# Designing a minibinder against a carboxymuconolactone decarboxylase-like protein

The target is a bacterial carboxymuconolactone decarboxylase-like domain-containing protein.

Target sequence: MRRIPTHTVDDAPVASRPLLQKIAQSSPTGRPLNLHAQMAHSPAVLAAYASLRAVTAEHGTFDPKVSWALNLATAVIVGSDYMIGIASRFAHMNGWTEAEIAALRAGTTTGDAKIDALTCVVREAAANSGNVTDAAWKAAQQAGWSDEHLTEAFAFLGLTMFTGYFLNYAQTDTDV

Starting binder: SEAEGLRTFVRALRAAGDPDDVDAQYRAYDTFRAQAGGPVPERMQFRIAFLELDPEARREALRELDQ

Co-folded model of the target and the binder:
Amino acid sequence: MRRIPTHTVDDAPVASRPLLQKIAQSSPTGRPLNLHAQMAHSPAVLAAYASLRAVTAEHGTFDPKVSWALNLATAVIVGSDYMIGIASRFAHMNGWTEAEIAALRAGTTTGDAKIDALTCVVREAAANSGNVTDAAWKAAQQAGWSDEHLTEAFAFLGLTMFTGYFLNYAQTDTDV
Amino acid sequence: SEAEGLRTFVRALRAAGDPDDVDAQYRAYDTFRAQAGGPVPERMQFRIAFLELDPEARREALRELDQ
């Protein structure tokens, strides 16, 4: 059962309303998702979430196939079935087959050694308080991932951990 | 339109077998994607993902298809 009530745009804290309205206008239902409606209790939390999503969309360099692999790999470590479900569907929509998604979830090879090397880095970071073994880091560099790519991967790791931890923390009811 | 797109997906979903089966949902999306003939906009992807993950929304969409 959810630990944090959901707000409507109209009953949210005044400082959250403009951003929550913008999010609601972009949602498939025209209303805030449960996640955003819970975050709206804190303008700081809602703004942090929205800002991270906005800057990765504006400045990010990853193809969506890569970013959704990072999101799914991280979501599995976080242990949010909500995020695993969402990330699996978006991974499929962005070029991953069902078998490859199962491999991403299991932490086994997808057959794409370059992406596997990067998902290994974020999987280790998510499981080990941000720490990555020298072997995984070097393998990602050897697969051709630049300092920019390795740095950017942290944004998707962070966004998925922020979102997935909030879903677990607030016990968000599934509405997507 | 988005509504027409969703109906196209729901038709593909009904044709793919058990609409509650994830494998059928993936096949339905592949059929929908092929009919679109190009990239599916992110907003449409999100709306389809909502139908794939919410059994009540999915059942309502299937019921409405015949109206």

All structures and binding outcomes here are computed predictions, not measurements.

## Y26K

Replacing tyrosine with lysine in the binder's second helix gives a mutant that ranks far worse than the parent, the best design so far. Y26 rests against the target's R89, H92, E98 and I101, whereas the mutant cannot be placed reliably on the target. Losing the broad ring may be responsible, but there are no dependable new contacts to examine. Y26 stays.

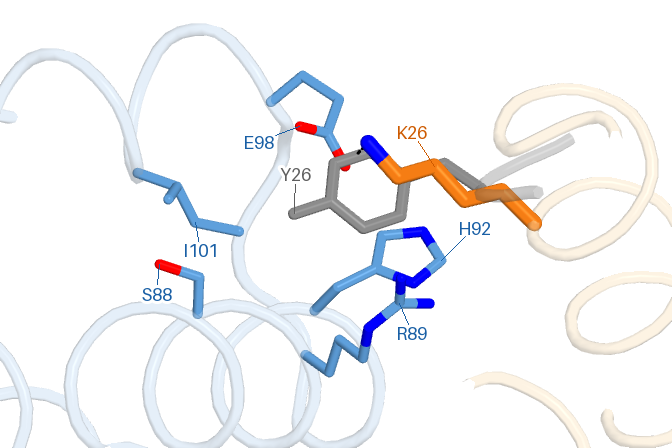
Y26K, with the old side chain in gray, the new one in orange, and target residues including R89, H92 and E98 in blue. These views use one predicted model apiece and draw its polar contacts as dashes; the description keeps to bonds found in a majority of the models.

## R43Y

With tyrosine in place of arginine in helix 3, the design ranks about the same. R43 only grazes the target's Q25 and S26, and Y43 finds no stable partner, suggesting that this position contributes little. Binder L53 loses touch with target V176 at no evident cost. The parent is kept.

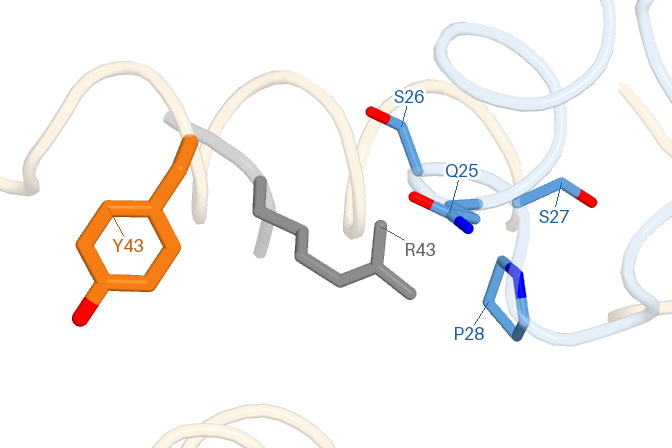
R43Y beside target Q25, S26, S27 and P28.

## E52Y

Exchanging a helix 3 glutamate for tyrosine makes the design rank better. E52 forms a salt bridge with target R89. The tyrosine gives that up but still lies against R89, and it also reaches target M93. An aromatic ring suits both arginine's flat charged group and methionine's nonpolar side chain, which may explain the gain.

Elsewhere, binder Y29 gains a hydrogen bond to the target's M93 backbone, binder F50 meets target P32, and binder D54 forms a salt bridge with target R31. This mutant becomes the parent.

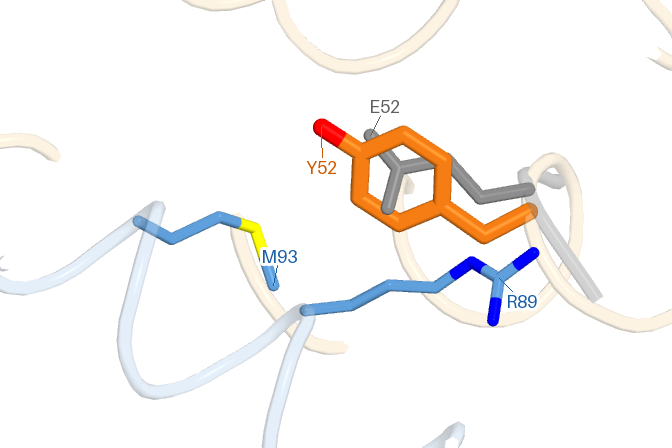
E52Y with target R89 and M93, the old binder overlaid on the new pose.

## F50R

Arginine in place of this helix 3 phenylalanine ranks worse. In the current parent, F50 nestles among the target's I23, S26, S27, P32 and L33. R50 makes hydrogen bonds to target S26, S27 and the R31 backbone, but no longer touches I23 or P32. The polar bonds apparently cannot make up for the ring's nonpolar contact, and F50 is retained.

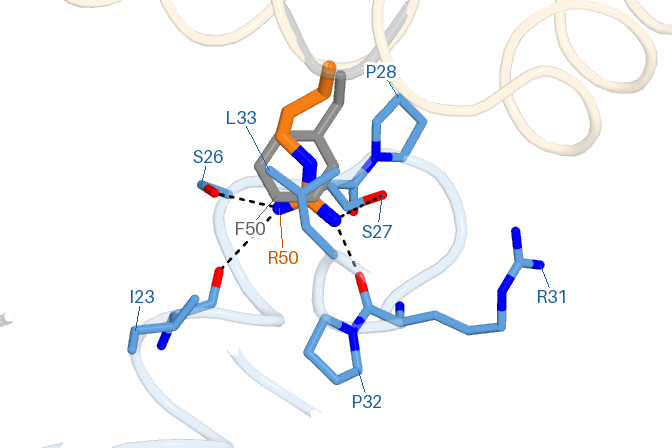
F50R among target I23, S26, S27, R31, P32 and L33.

## E60M

A change from glutamate to methionine in helix 4 ranks better. E60 hardly reaches the target's loop residues P28 and T29, while M60 settles against both. Its flexible, nonpolar chain probably suits the proline ring and threonine methyl group better than a charge does. Binder E56 also gains contact with T29, although the salt bridge from binder D54 to target R31 disappears. E60M is carried forward.

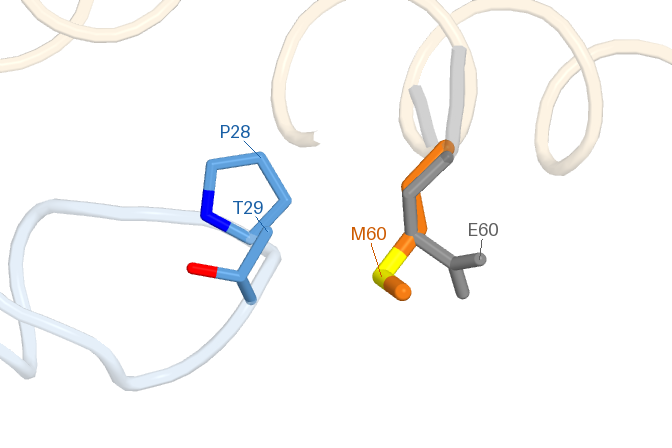
E60M next to target P28 and T29.

## L51F

Enlarging this helix 3 leucine to phenylalanine yields a mutant that ranks far worse. Both side chains touch target P28, but their neighbors change. Binder F50 trades target I23 for P28, binder I48 leaves target M93, and binder E56 loses its salt bridge to target R31. The larger ring seems to disturb the surrounding fit, so the substitution is dropped.

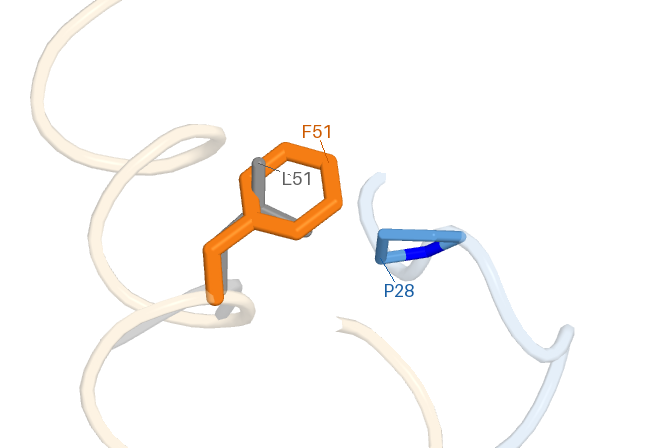
L51F alongside target P28.

## F50R with M60 present

Made in the parent that now carries M60, F50R again ranks worse. The arginine hydrogen-bonds to target S26 and the backbones of I23 and R31, but loses the ring's close packing with I23 and P32. This strengthens the inference that the site prefers a hydrophobic occupant. F50 remains.

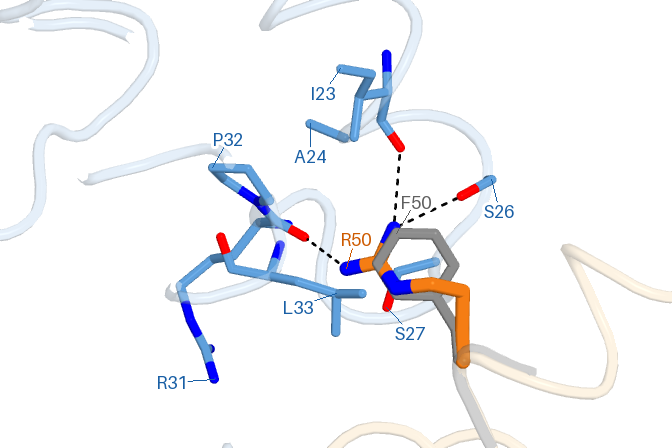
F50R with target I23, S26, R31, P32 and L33.

## A49W

The design ranks worse when this helix 3 alanine becomes tryptophan. A49 touches target F90, and W49 extends to L33, H36 and I86 as well. Salt bridges also appear from binder E42 and D54 to target R53 and R31, respectively, while binder L53 loses target I86. Crowding is possible, but the contacts alone do not explain the decline. The parent keeps its alanine.

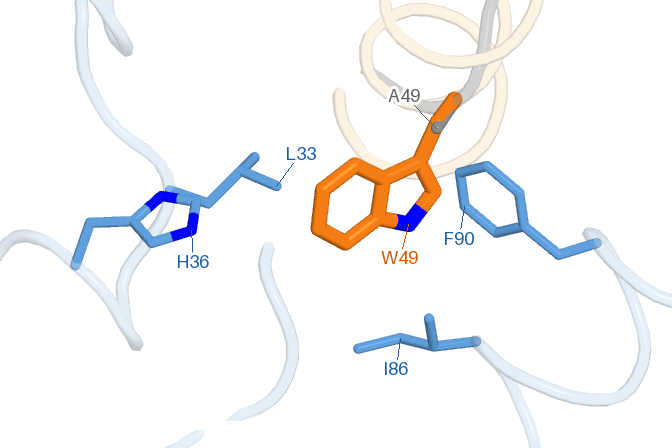
A49W near target L33, H36, I86 and F90.

## A57S

Serine in place of alanine in helix 4 ranks worse. Either residue touches target P28, but serine brings a hydroxyl that may be poorly suited to the nonpolar proline ring. Binder F50 also exchanges its contact with target I23 for P28, as it does in L51F. The mutant is set aside.

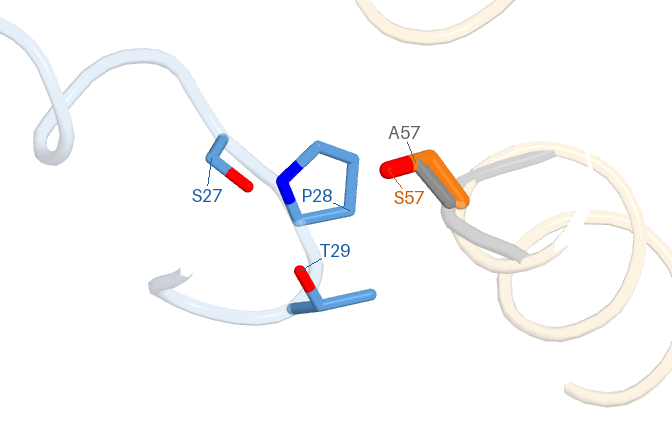
A57S beside target S27, P28 and T29.

## F46Y

Adding a hydroxyl to this helix 3 phenylalanine leaves the ranking essentially unchanged. F46 leans on target S26, whereas Y46 lies against target R53 and F90 and hydrogen-bonds to R53. The exchange appears to be an even one, and the parent keeps F46.

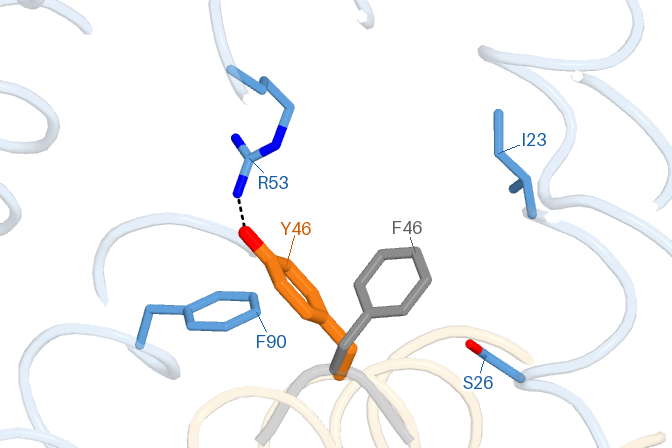
F46Y with target I23, S26, R53 and F90.

## Y52E

Returning position 52 to its original glutamate ranks worse. The salt bridge with target R89 comes back, but this residue's contact with target M93 is lost. The reversal supports the idea that spanning both residues is worth more here than pairing charges. Y52 stays.

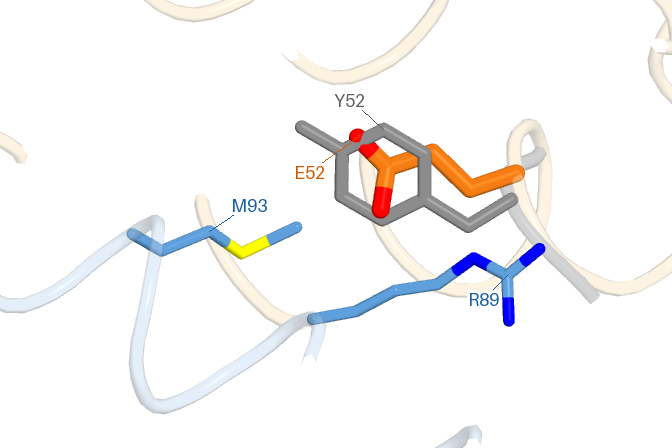
Y52E next to target R89 and M93.

## D54Y

A tyrosine replacing aspartate in the loop between binder helices 3 and 4 ranks far worse. D54 only brushes the target's T29, L33 and D175, while Y54 presses against P28, L33 and V176. Meanwhile, binder F50 loses target I23 and binder M60 loses target P28. The ring may be making its contacts at the expense of more useful ones, and it is not adopted.

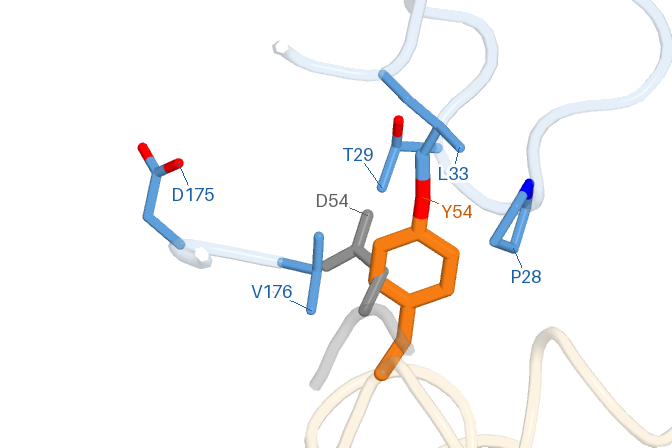
D54Y among target P28, T29, L33, D175 and V176.

## Y52P

With proline at position 52, the mutant ranks far worse. The binder shifts on the target, and P52 meets target T29 instead of R89 and M93. Binder Q25 and Y26 lose their interactions with R89, and new contacts from binder Q45, A49 and F50 evidently do not compensate. Proline lacks the backbone NH that a helix uses for hydrogen bonding, so it may distort helix 3 as well as removing the aromatic ring. The parent stands.

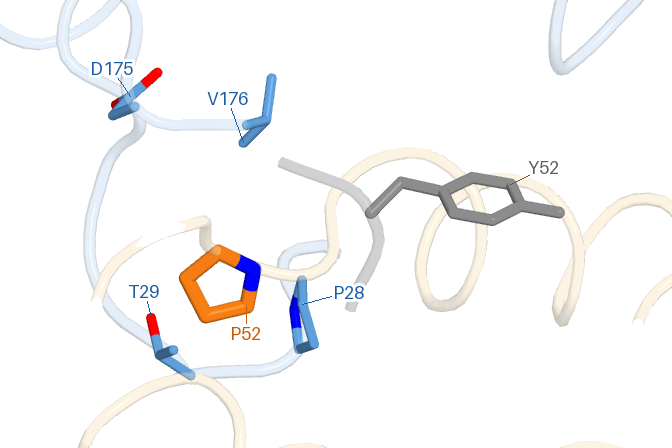
Y52P with target P28, T29, D175 and V176, the old binder overlaid on the new pose.

## Y26H

Histidine in place of the tyrosine at position 26 ranks better. Y26 lies against the target's R89, H92 and E98. H26 keeps the H92 contact and forms hydrogen bonds to R89 and E98. Taken with Y26K, this suggests that the site favors a ring, especially a compact one able to donate and accept hydrogen bonds.

Binder V22 and Q45 also gain contacts with target R89 and F90, respectively, and binder E42 forms a salt bridge with target R53. This mutant is the new parent.

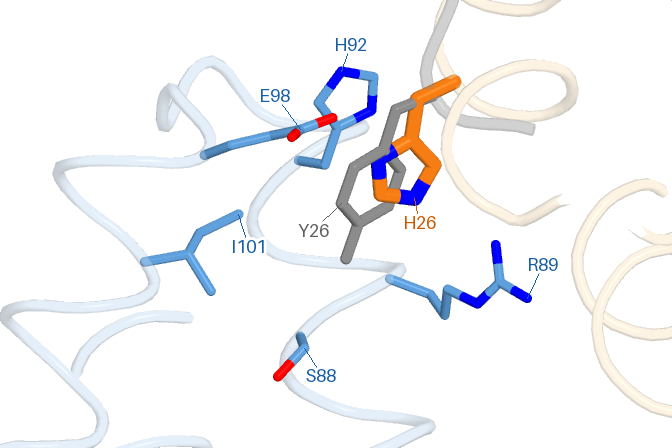
Y26H near target R89, H92, E98 and I101.

## Y52I

Substituting isoleucine at position 52 makes the design rank far worse. I52 still touches target R89 but, like glutamate, misses M93. Binder H26 loses its hydrogen bond to R89, and binder I48 and L53 part from target M93 and I86, although binder R33 gains a hydrogen bond to the target's H92 backbone. Hydrophobicity alone seems insufficient without tyrosine's reach and flat face. Y52 is retained.

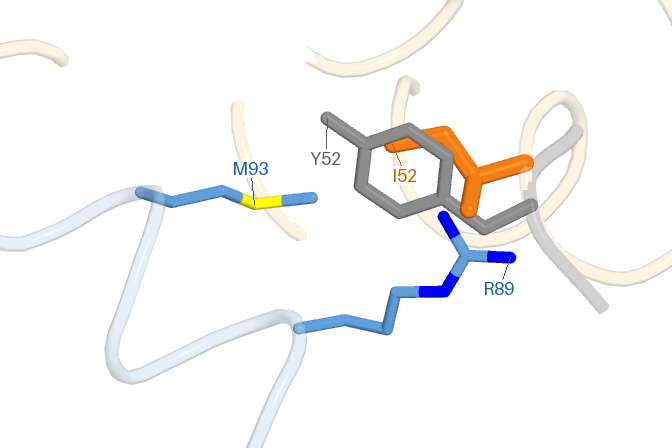
Y52I beside target R89 and M93.

## E56N

Changing this helix 4 glutamate to asparagine gives a mutant that ranks about level with the parent. E56 touches target T29 and forms a salt bridge with R31, while the shorter, neutral N56 hydrogen-bonds to the backbone of target V176. That salt bridge therefore looks replaceable, but the parent is kept.

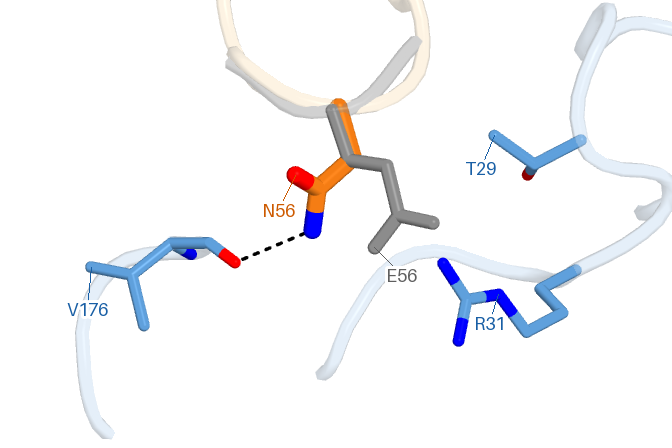
E56N with target T29, R31 and V176.

## What this target wants from a binder

The best design combines Y26H, E52Y and E60M, and it ranks far better than the starting binder, with a confidently predicted interface.

Final binder: SEAEGLRTFVRALRAAGDPDDVDAQHRAYDTFRAQAGGPVPERMQFRIAFLYLDPEARRMALRELDQ

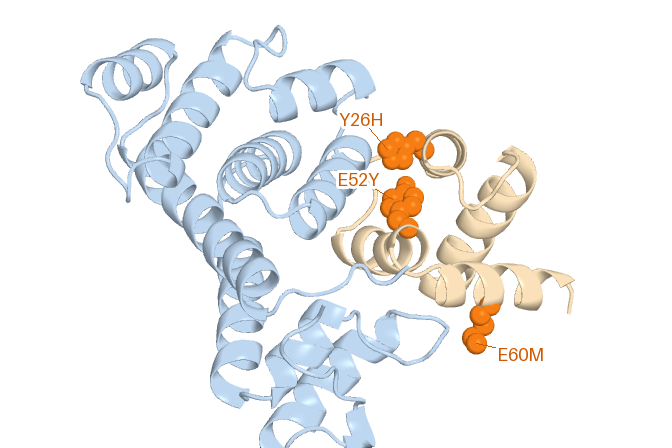
The final complex, with the target in pale blue, the binder in pale orange, and the side chains of H26, Y52 and M60 as orange spheres.

The predictions favor a binder that covers both the target helix bearing R89, H92 and M93 and the target stretch from I23 to L33. On the helix side, they favor tyrosine at binder position 52, spanning R89 and M93, and histidine at 26, hydrogen-bonding to R89 and nearby E98. Binder Q25, Y29, D30 and Q45 add modelled hydrogen bonds there, though no mutant tests them.

Along the other stretch, the preference is for nonpolar side chains of fitting size: phenylalanine at binder position 50 against target I23, P32 and L33, with leucine at 51, alanine at 57 and methionine at 60 around target P28. Binder positions 43, 46 and 56 tolerate the substitutions tried.

The predictions disfavor bulky aromatics at binder positions 49, 51 and 54, lysine at 26, arginine at 50, serine at 57, and glutamate, isoleucine or proline at 52. An added contact tends to help predicted binding when it suits the local chemistry and preserves the packing around it.